Fitting a nanobody to a C-type lectin surface

This site asks a binder to cover exposed hydrophobic side chains while accommodating the acids, bases and open backbone groups scattered around them. It belongs to C-type lectin domain family 4 member K-like, from Colubroidea, and the binder is a 120-residue nanobody. Every structure here is a prediction, and every effect on binding is a computed judgment of that interface, with nothing measured.

Target: MAYEGHLYLLHDQLGIQLQIKDYCQGQKAALISSISEEEEKFLEEELKKKKQGPYFIGLVYRYNTGNWQWYDIGNVPEKQYWKPGEEHNTRKGLCAGIQNECLTPLKCWVVMECFKPGRGICKQKPVAKWMT

Starting nanobody: EVQVVESGGGLVQPGGSLRLSCAASGFDLDDEDMYLGWYRQAPGNQHERVAIINSVDETLYPDSVKGRFTISRDNAKNTGYLQMNSLKSEDTAVYYCAAWDRFNGGDEYWGQGTQVTVSS

Predicted complex (target, then binder):
């Protein structure tokens, strides 16, 4: 899938979040992270077409900080797209995903257990043109 | 500096047992962001993950080793273990301990490997 100059891959084979991250790297991509509002809207529309979900994203709950943070840069997302009530699930071993069957736009994030099988979303890493 | 170092490889007969050790330094095994695991690679094959454990002792094994291999860790010694029972010739490989930081870019840290040979 292509959107705004980026390629996205939906990985429908079940795996824990680490396995999804590894799959994305093997495809020369990364587990999706730092999702913008426009990206979120695009992904929600693509995921509506899927019969199964949810799909892992690169958001992890860090029990020691009490925050949901992007796995790669560590930032707490300024905008968060939780299905109502989901963000209250706070314990060790939690990850997040986007639900394929979601009733309210921009409220489709669900809590997922990092060590339970799920699907996932890869985004192709930008090529640093000034370095190539 | 984050490091993992394997030990305990060797020659064992089919049906035998072996325990591998993985000494970790530069990070704590009970860190909520750190996973510990074992890969193996036989000649001509790709790496196969054979065990992984997180900071709350959740584990995952592929079917090829499930029920025969057990990953564990001792946080006081900052050391992980792979107990391998009922070994088969197909288990012959170089075994690598690995650590993953699920945070900070998702970095991987690999040991140099220890040879396990299952031969009659």
């Amino acid at each position: 899938m292509a959107y705004e100059g980026h390629l996205y891959l939906l990985h429908d084979q079940l795996g824990i979040q680490l396995q999804i991250k590894d799959y994305c790297q093997g495809q020369k991509a990364a587990l999706i992270s730092s999702i913008s509002e426009e990206e979120e809207k695009f992904l929600e529309e693509e995921l509506k077409k899927k019969k199964q979900g949810p799909y892992f994203i690169g958001l992890v709950y860090r029990y020691n900080t009490g925050n949901w943070q992007w796995y790669d840069i560590g930032n707490v997302p300024e905008k968060q797209y939780w299905k109502p009530g989901e963000e209250h699930n706070t314990r060790k071993g939690l990850c997040a995903g986007i639900q394929n069957e979601c009733l309210t736009p921009l409220k489709c994030w669900v809590v997922m257990e990092c060590f339970k099988p799920g699907r996932g979303i890869c985004k192709q890493k930008p090529v640093a043109k000034w370095m190539t | 500096e984050v490091q993992v170092v394997e030990s305990g490889g060797g020659l064992v007969q089919p049906g035998g047992s072996l325990r591998l050790s993985c000494a970790a330094s530069g990070f704590d095994l009970d860190d909520e962001d750190m996973y510990l695991g074992w890969y193996r690679q036989a000649p001509g094959n790709q790496h196969e993950r054979v065990a992984i454990i997180n900071s709350v002792d959740e584990t995952l094994y592929p079917d090829s080793v499930k029920g025969r291999f057990t990953i564990s860790r001792d946080n006081a010694k900052n050391t992980g273990y792979l107990q391998m029972n009922s070994l088969k010739s197909e288990d012959t490989a170089v075994y690598y301990c690995a650590a993953w930081d699920r945070f900070n870019g998702g970095d991987e840290y690999w040991g140099q490997g220890t040879q396990v040979t299952v031969s009659s």

Numbering is sequential along each chain, not by an antibody scheme. At the outset, the nanobody's CDR1 meets target R62, Y63 and N64, CDR2 gathers around target F115, and CDR3 runs along target Y71. Each mutant is made from the running best and compared with it.

We begin with E108K in CDR3, where the glutamate lies near another acid, target D22. The mutant's affinity is estimated to be higher than that of the starting design. The lysine finds no steady partner, so the likely benefit is relief of charge repulsion. Elsewhere, binder R102 gains target V60, while binder R49 leaves target L18 and binder G105 loses its backbone hydrogen bond to target Y71. The edit is carried forward.

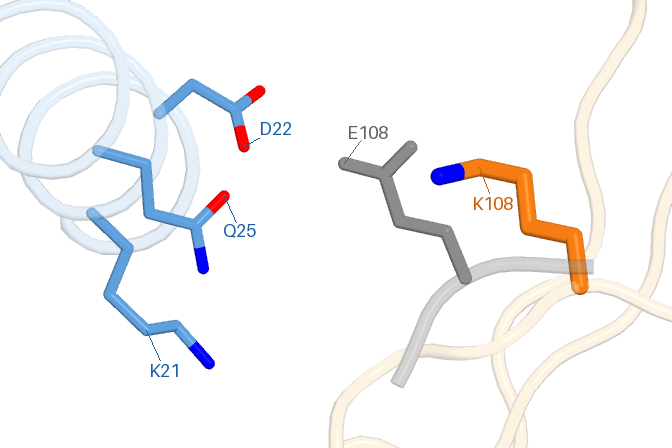
E108K beside target K21, D22 and Q25, with the old side chain gray, the new one orange and target residues blue. Dashes in these pictures mark polar contacts in a single prediction; the text follows the consensus of the predictions, so the two can differ.

E58D shortens a CDR2 acid that rests on target F115 near the like charge of target E113. The modelled interface is plausibly about as stable as before. Aspartate keeps the F115 contact and is no longer close to E113, but that separation apparently buys little. The binder keeps E58.

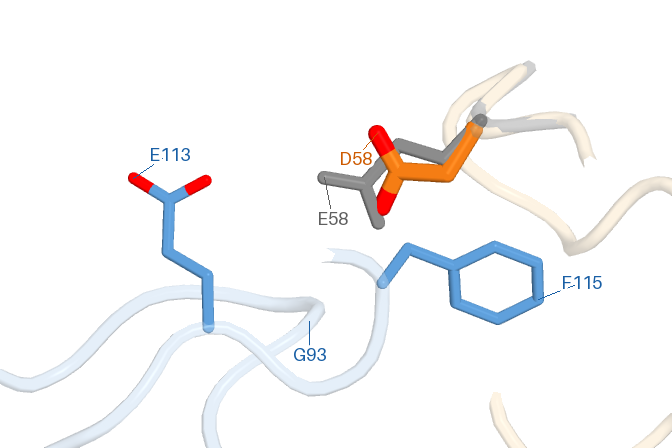
E58D with target G93, E113 and F115.

W100I replaces a CDR3 tryptophan that only grazes target L18. Predicted binding moves upward. Isoleucine sits against L18, binder K108 now forms a salt bridge with target D22, and binder G105 recovers its bond to target Y71, although binder R102 leaves target V60. The smaller, branched side chain probably fits the leucine better and lets the loop settle. W100I joins the running best.

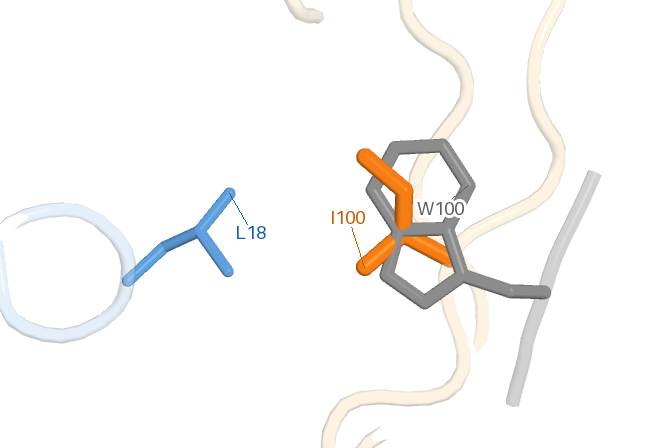
W100I with target L18.

G105K puts a long, positive side chain on the CDR3 glycine whose backbone pairs with that of target Y71. Mutant and running best are predicted to bind about equally. The lysine merely brushes target K21, Q25, Y71 and D72, and the backbone bond is gone. Those light contacts may offset the loss, and the glycine stays.

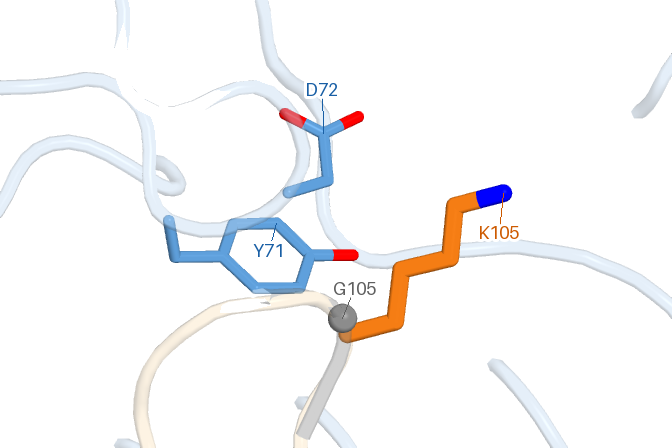
G105K alongside target Y71 and D72.

T59R changes a CDR2 threonine at the very edge of target F115. In the model, it appears to have little effect on binding. Arginine makes the same glancing contact and finds no acid to pair with, suggesting that this side chain is peripheral. The edit is set aside.

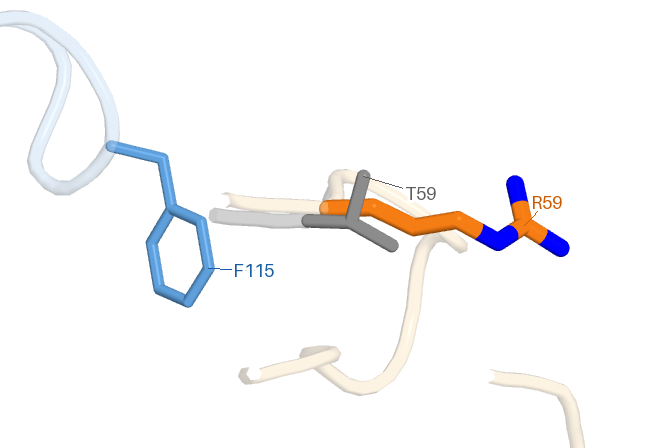
T59R near target F115.

L60H, also in CDR2, replaces a leucine lying against target I16 and Q19. Introducing it raises the predicted affinity. Histidine keeps I16 and reaches target P117, while binder R49 picks up target I16 and binder E58 forms a salt bridge with target R91. In exchange, E58 comes off target F115 and binder Y35 comes off target L18. A flat ring against proline is a reasonable source of the gain, though the new salt bridge may contribute. This mutant becomes the running best.

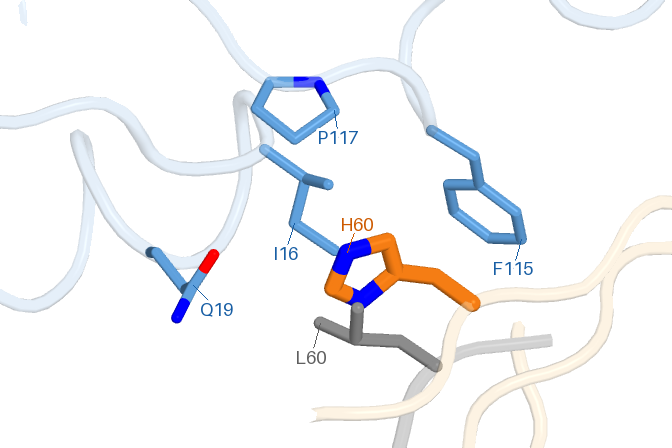
L60H among target I16, Q19, F115 and P117.

S55G removes a CDR2 side chain that only skims target K92. Affinity is estimated to be lower than that of the running best. Glycine has no lasting contact, binder H60 loses target P117, and binder F103 loses target Q69 and G74. Serine hardly touches the target, so I suspect it helps hold a loop shape that glycine loosens. S55 is retained.

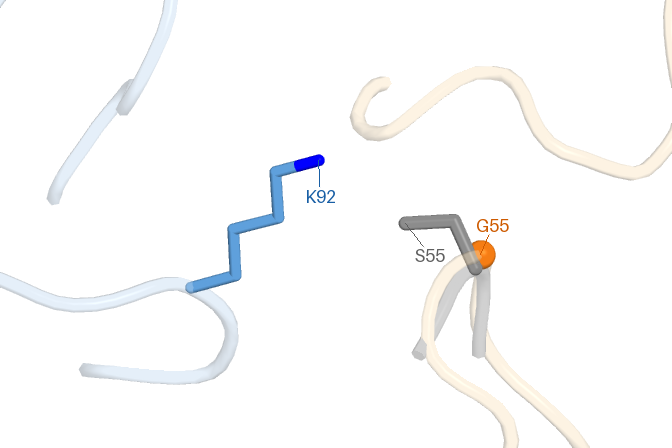
S55G beside target K92.

Y35E exchanges a CDR1 tyrosine, which lies against target F115, for an acid. The predicted interface is plausibly less stable. Glutamate still reaches F115, and binder E58 regains that ring too, but a carboxylate is probably a poor substitute for an aromatic neighbour because it is costly to strip of water. The edit is dropped.

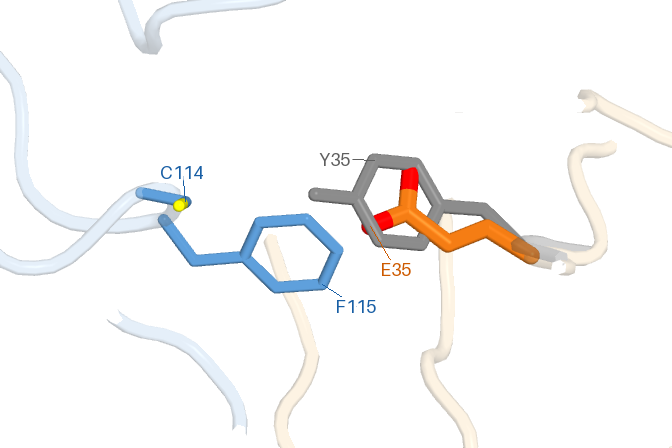
Y35E with target C114 and F115.

Y35F removes only the hydroxyl from that same tyrosine on target F115. The direction of computed binding is downward. Phenylalanine maintains the packing, and the contacts do not explain the decline. With both replacements faring worse, the position may need the ring and the hydroxyl together, and tyrosine remains.

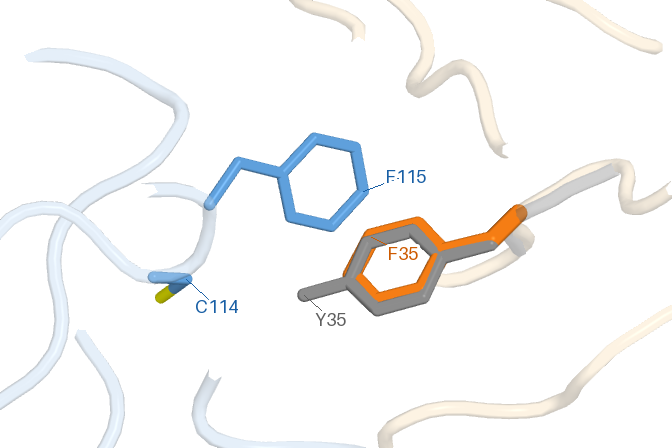
Y35F with target C114 and F115.

G105D returns to the CDR3 glycine bonded to the backbone of target Y71, this time with an acid. Set against the running best, the mutant is expected to bind much the same. Aspartate gives up that bond for faint contacts with target K21, Q25, Y71 and D72, and binder F103 loses target G74. Opposite charges give similar outcomes, so charge seems to matter little here. The edit is not kept.

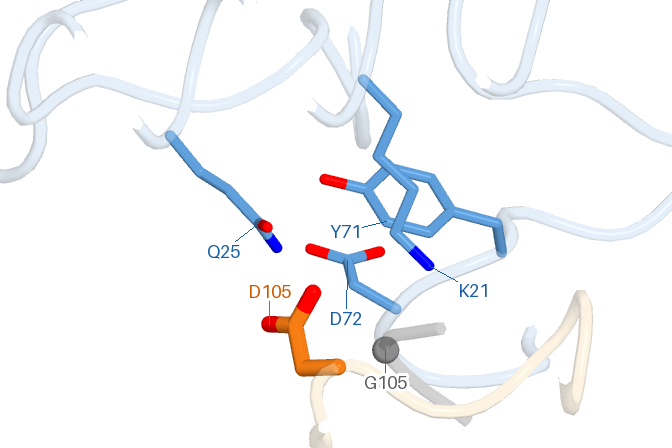
G105D near target K21, Q25, Y71 and D72.

I52V trims one carbon from a CDR2 isoleucine resting on target F115. It appears to leave predicted binding essentially unchanged. Valine still meets the ring, while binder R49 gains target L18 and binder H60 loses target P117. Either branched side chain seems large enough for the job, and I52 stays.

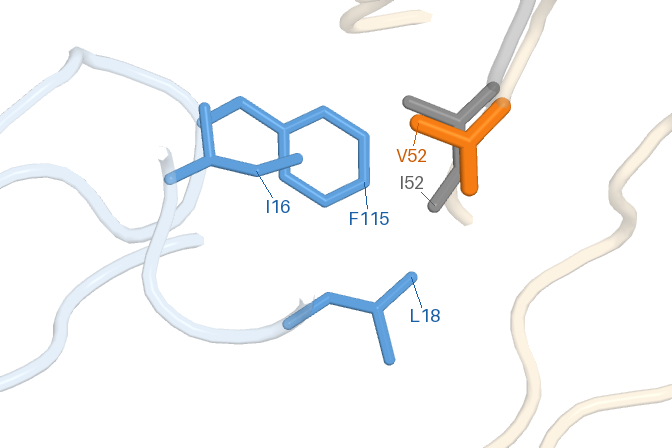
I52V with target I16, L18 and F115.

F103W enlarges the CDR3 ring nestled among target V60, R62, Q69, Y71 and G74. Introducing it keeps the computed affinity about level. Tryptophan holds all of those but G74. The backbone of binder G105 trades target Y71 for target Q25, and binder R102 loses its hydrogen bond to the backbone of target Y61. The site seems to accept the larger ring by rearranging, with no net benefit, so phenylalanine is retained.

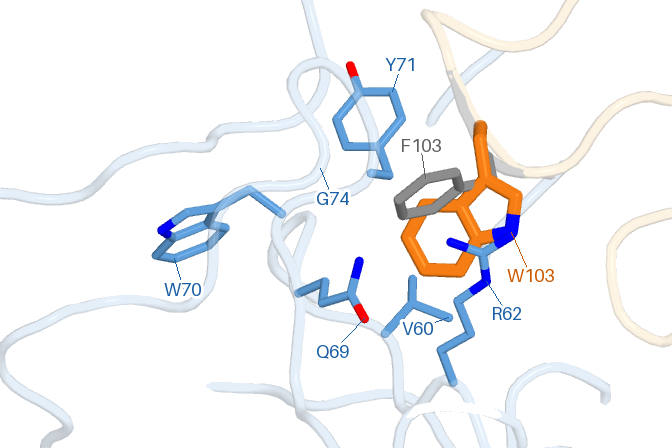
F103W among target V60, R62, Q69, W70, Y71 and G74.

E32S shortens a CDR1 glutamate that lies along target R62, Y63, N64 and K92, hydrogen bonding to the backbone of Y63 and N64 and to the N64 side chain. The estimated affinity falls below that of the running best. Serine keeps only a bond to N64 and contact with K92. Binder D33 gains packing against target R62, but binder H60, R102 and F103 lose target P117, Y61 and Q69, respectively. Serine is probably too short to anchor the target loop, and E32 stays.

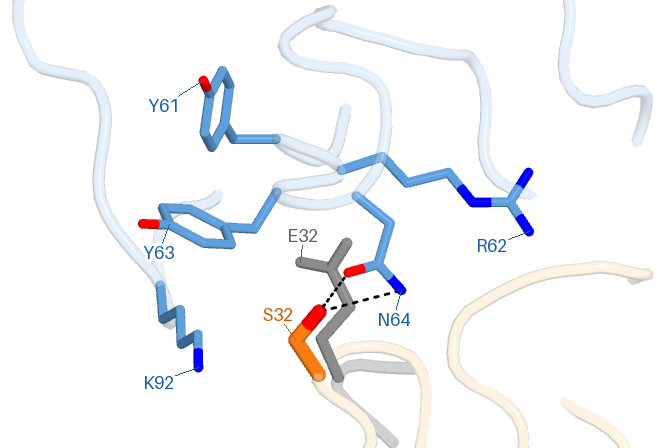
E32S beside target Y61, R62, Y63, N64 and K92.

G106Q adds a polar side chain to a CDR3 glycine that scarcely reaches target K21. The modelled interface is plausibly no more or less stable. Glutamine lies against target K21 and Y71, but the added contact may only repay the cost of ordering a flexible side chain. The running best is unchanged.

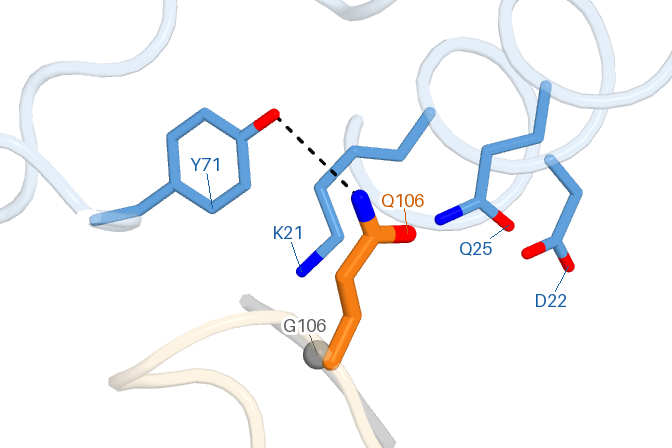
G106Q with target K21, D22, Q25 and Y71.

G106M gives the same glycine, on the fringe of target K21, a hydrophobic side chain. Predicted binding shows no clear move either way. Methionine contacts target Q17, L18, K21 and Y71, with a backbone hydrogen bond to K21, while binder F103 loses target Y71 and G74. The gains and losses may cancel, and as with glutamine, more contact here brings no advantage. The edit is left out.

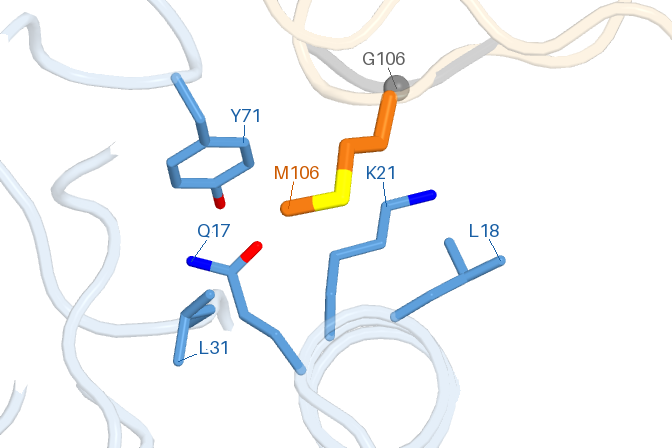
G106M with target Q17, L18, K21, L31 and Y71.

The best design overall is E108K+W100I+L60H. It is predicted to bind far better than the starting nanobody, and its interface is modelled with confidence.

Final nanobody: EVQVVESGGGLVQPGGSLRLSCAASGFDLDDEDMYLGWYRQAPGNQHERVAIINSVDETHYPDSVKGRFTISRDNAKNTGYLQMNSLKSEDTAVYYCAAIDRFNGGDKYWGQGTQVTVSS

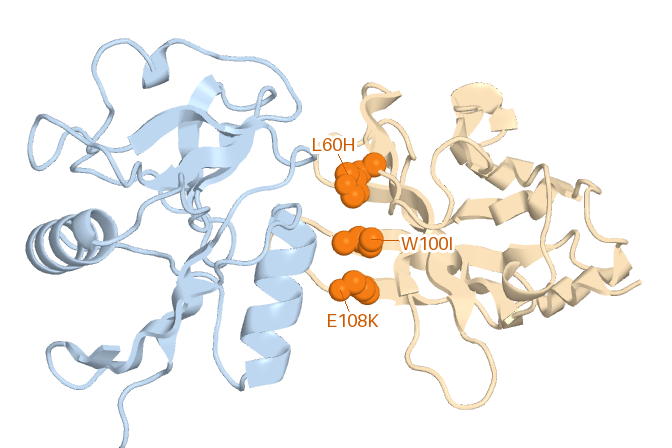
The whole final complex, with the target pale blue, the binder pale orange and the side chains of E108K+W100I+L60H as orange spheres.

For this target, the predictions favor a binder with lysine at 108 opposite target D22, a compact aliphatic side chain at 100 against target L18, and histidine at 60 between target I16 and P117. They also favor a glutamate at 32 that reaches the backbone of target Y63 and N64, and tyrosine at 35 beside target F115. Around these, binder 103 carries an aromatic ring, either phenylalanine or tryptophan, and binder 52 takes isoleucine or valine. Binder D33 and E58 form salt bridges with target R62 and R91, though no mutant isolates the worth of either bridge.

The predictions argue against an acid at binder position 108, tryptophan at 100, serine at 32, glycine at 55, and glutamate or phenylalanine at 35. The side chains tried at 59, 105 and 106 are tolerated without benefit, so matching local shape and charge looks more useful here than simply adding contact.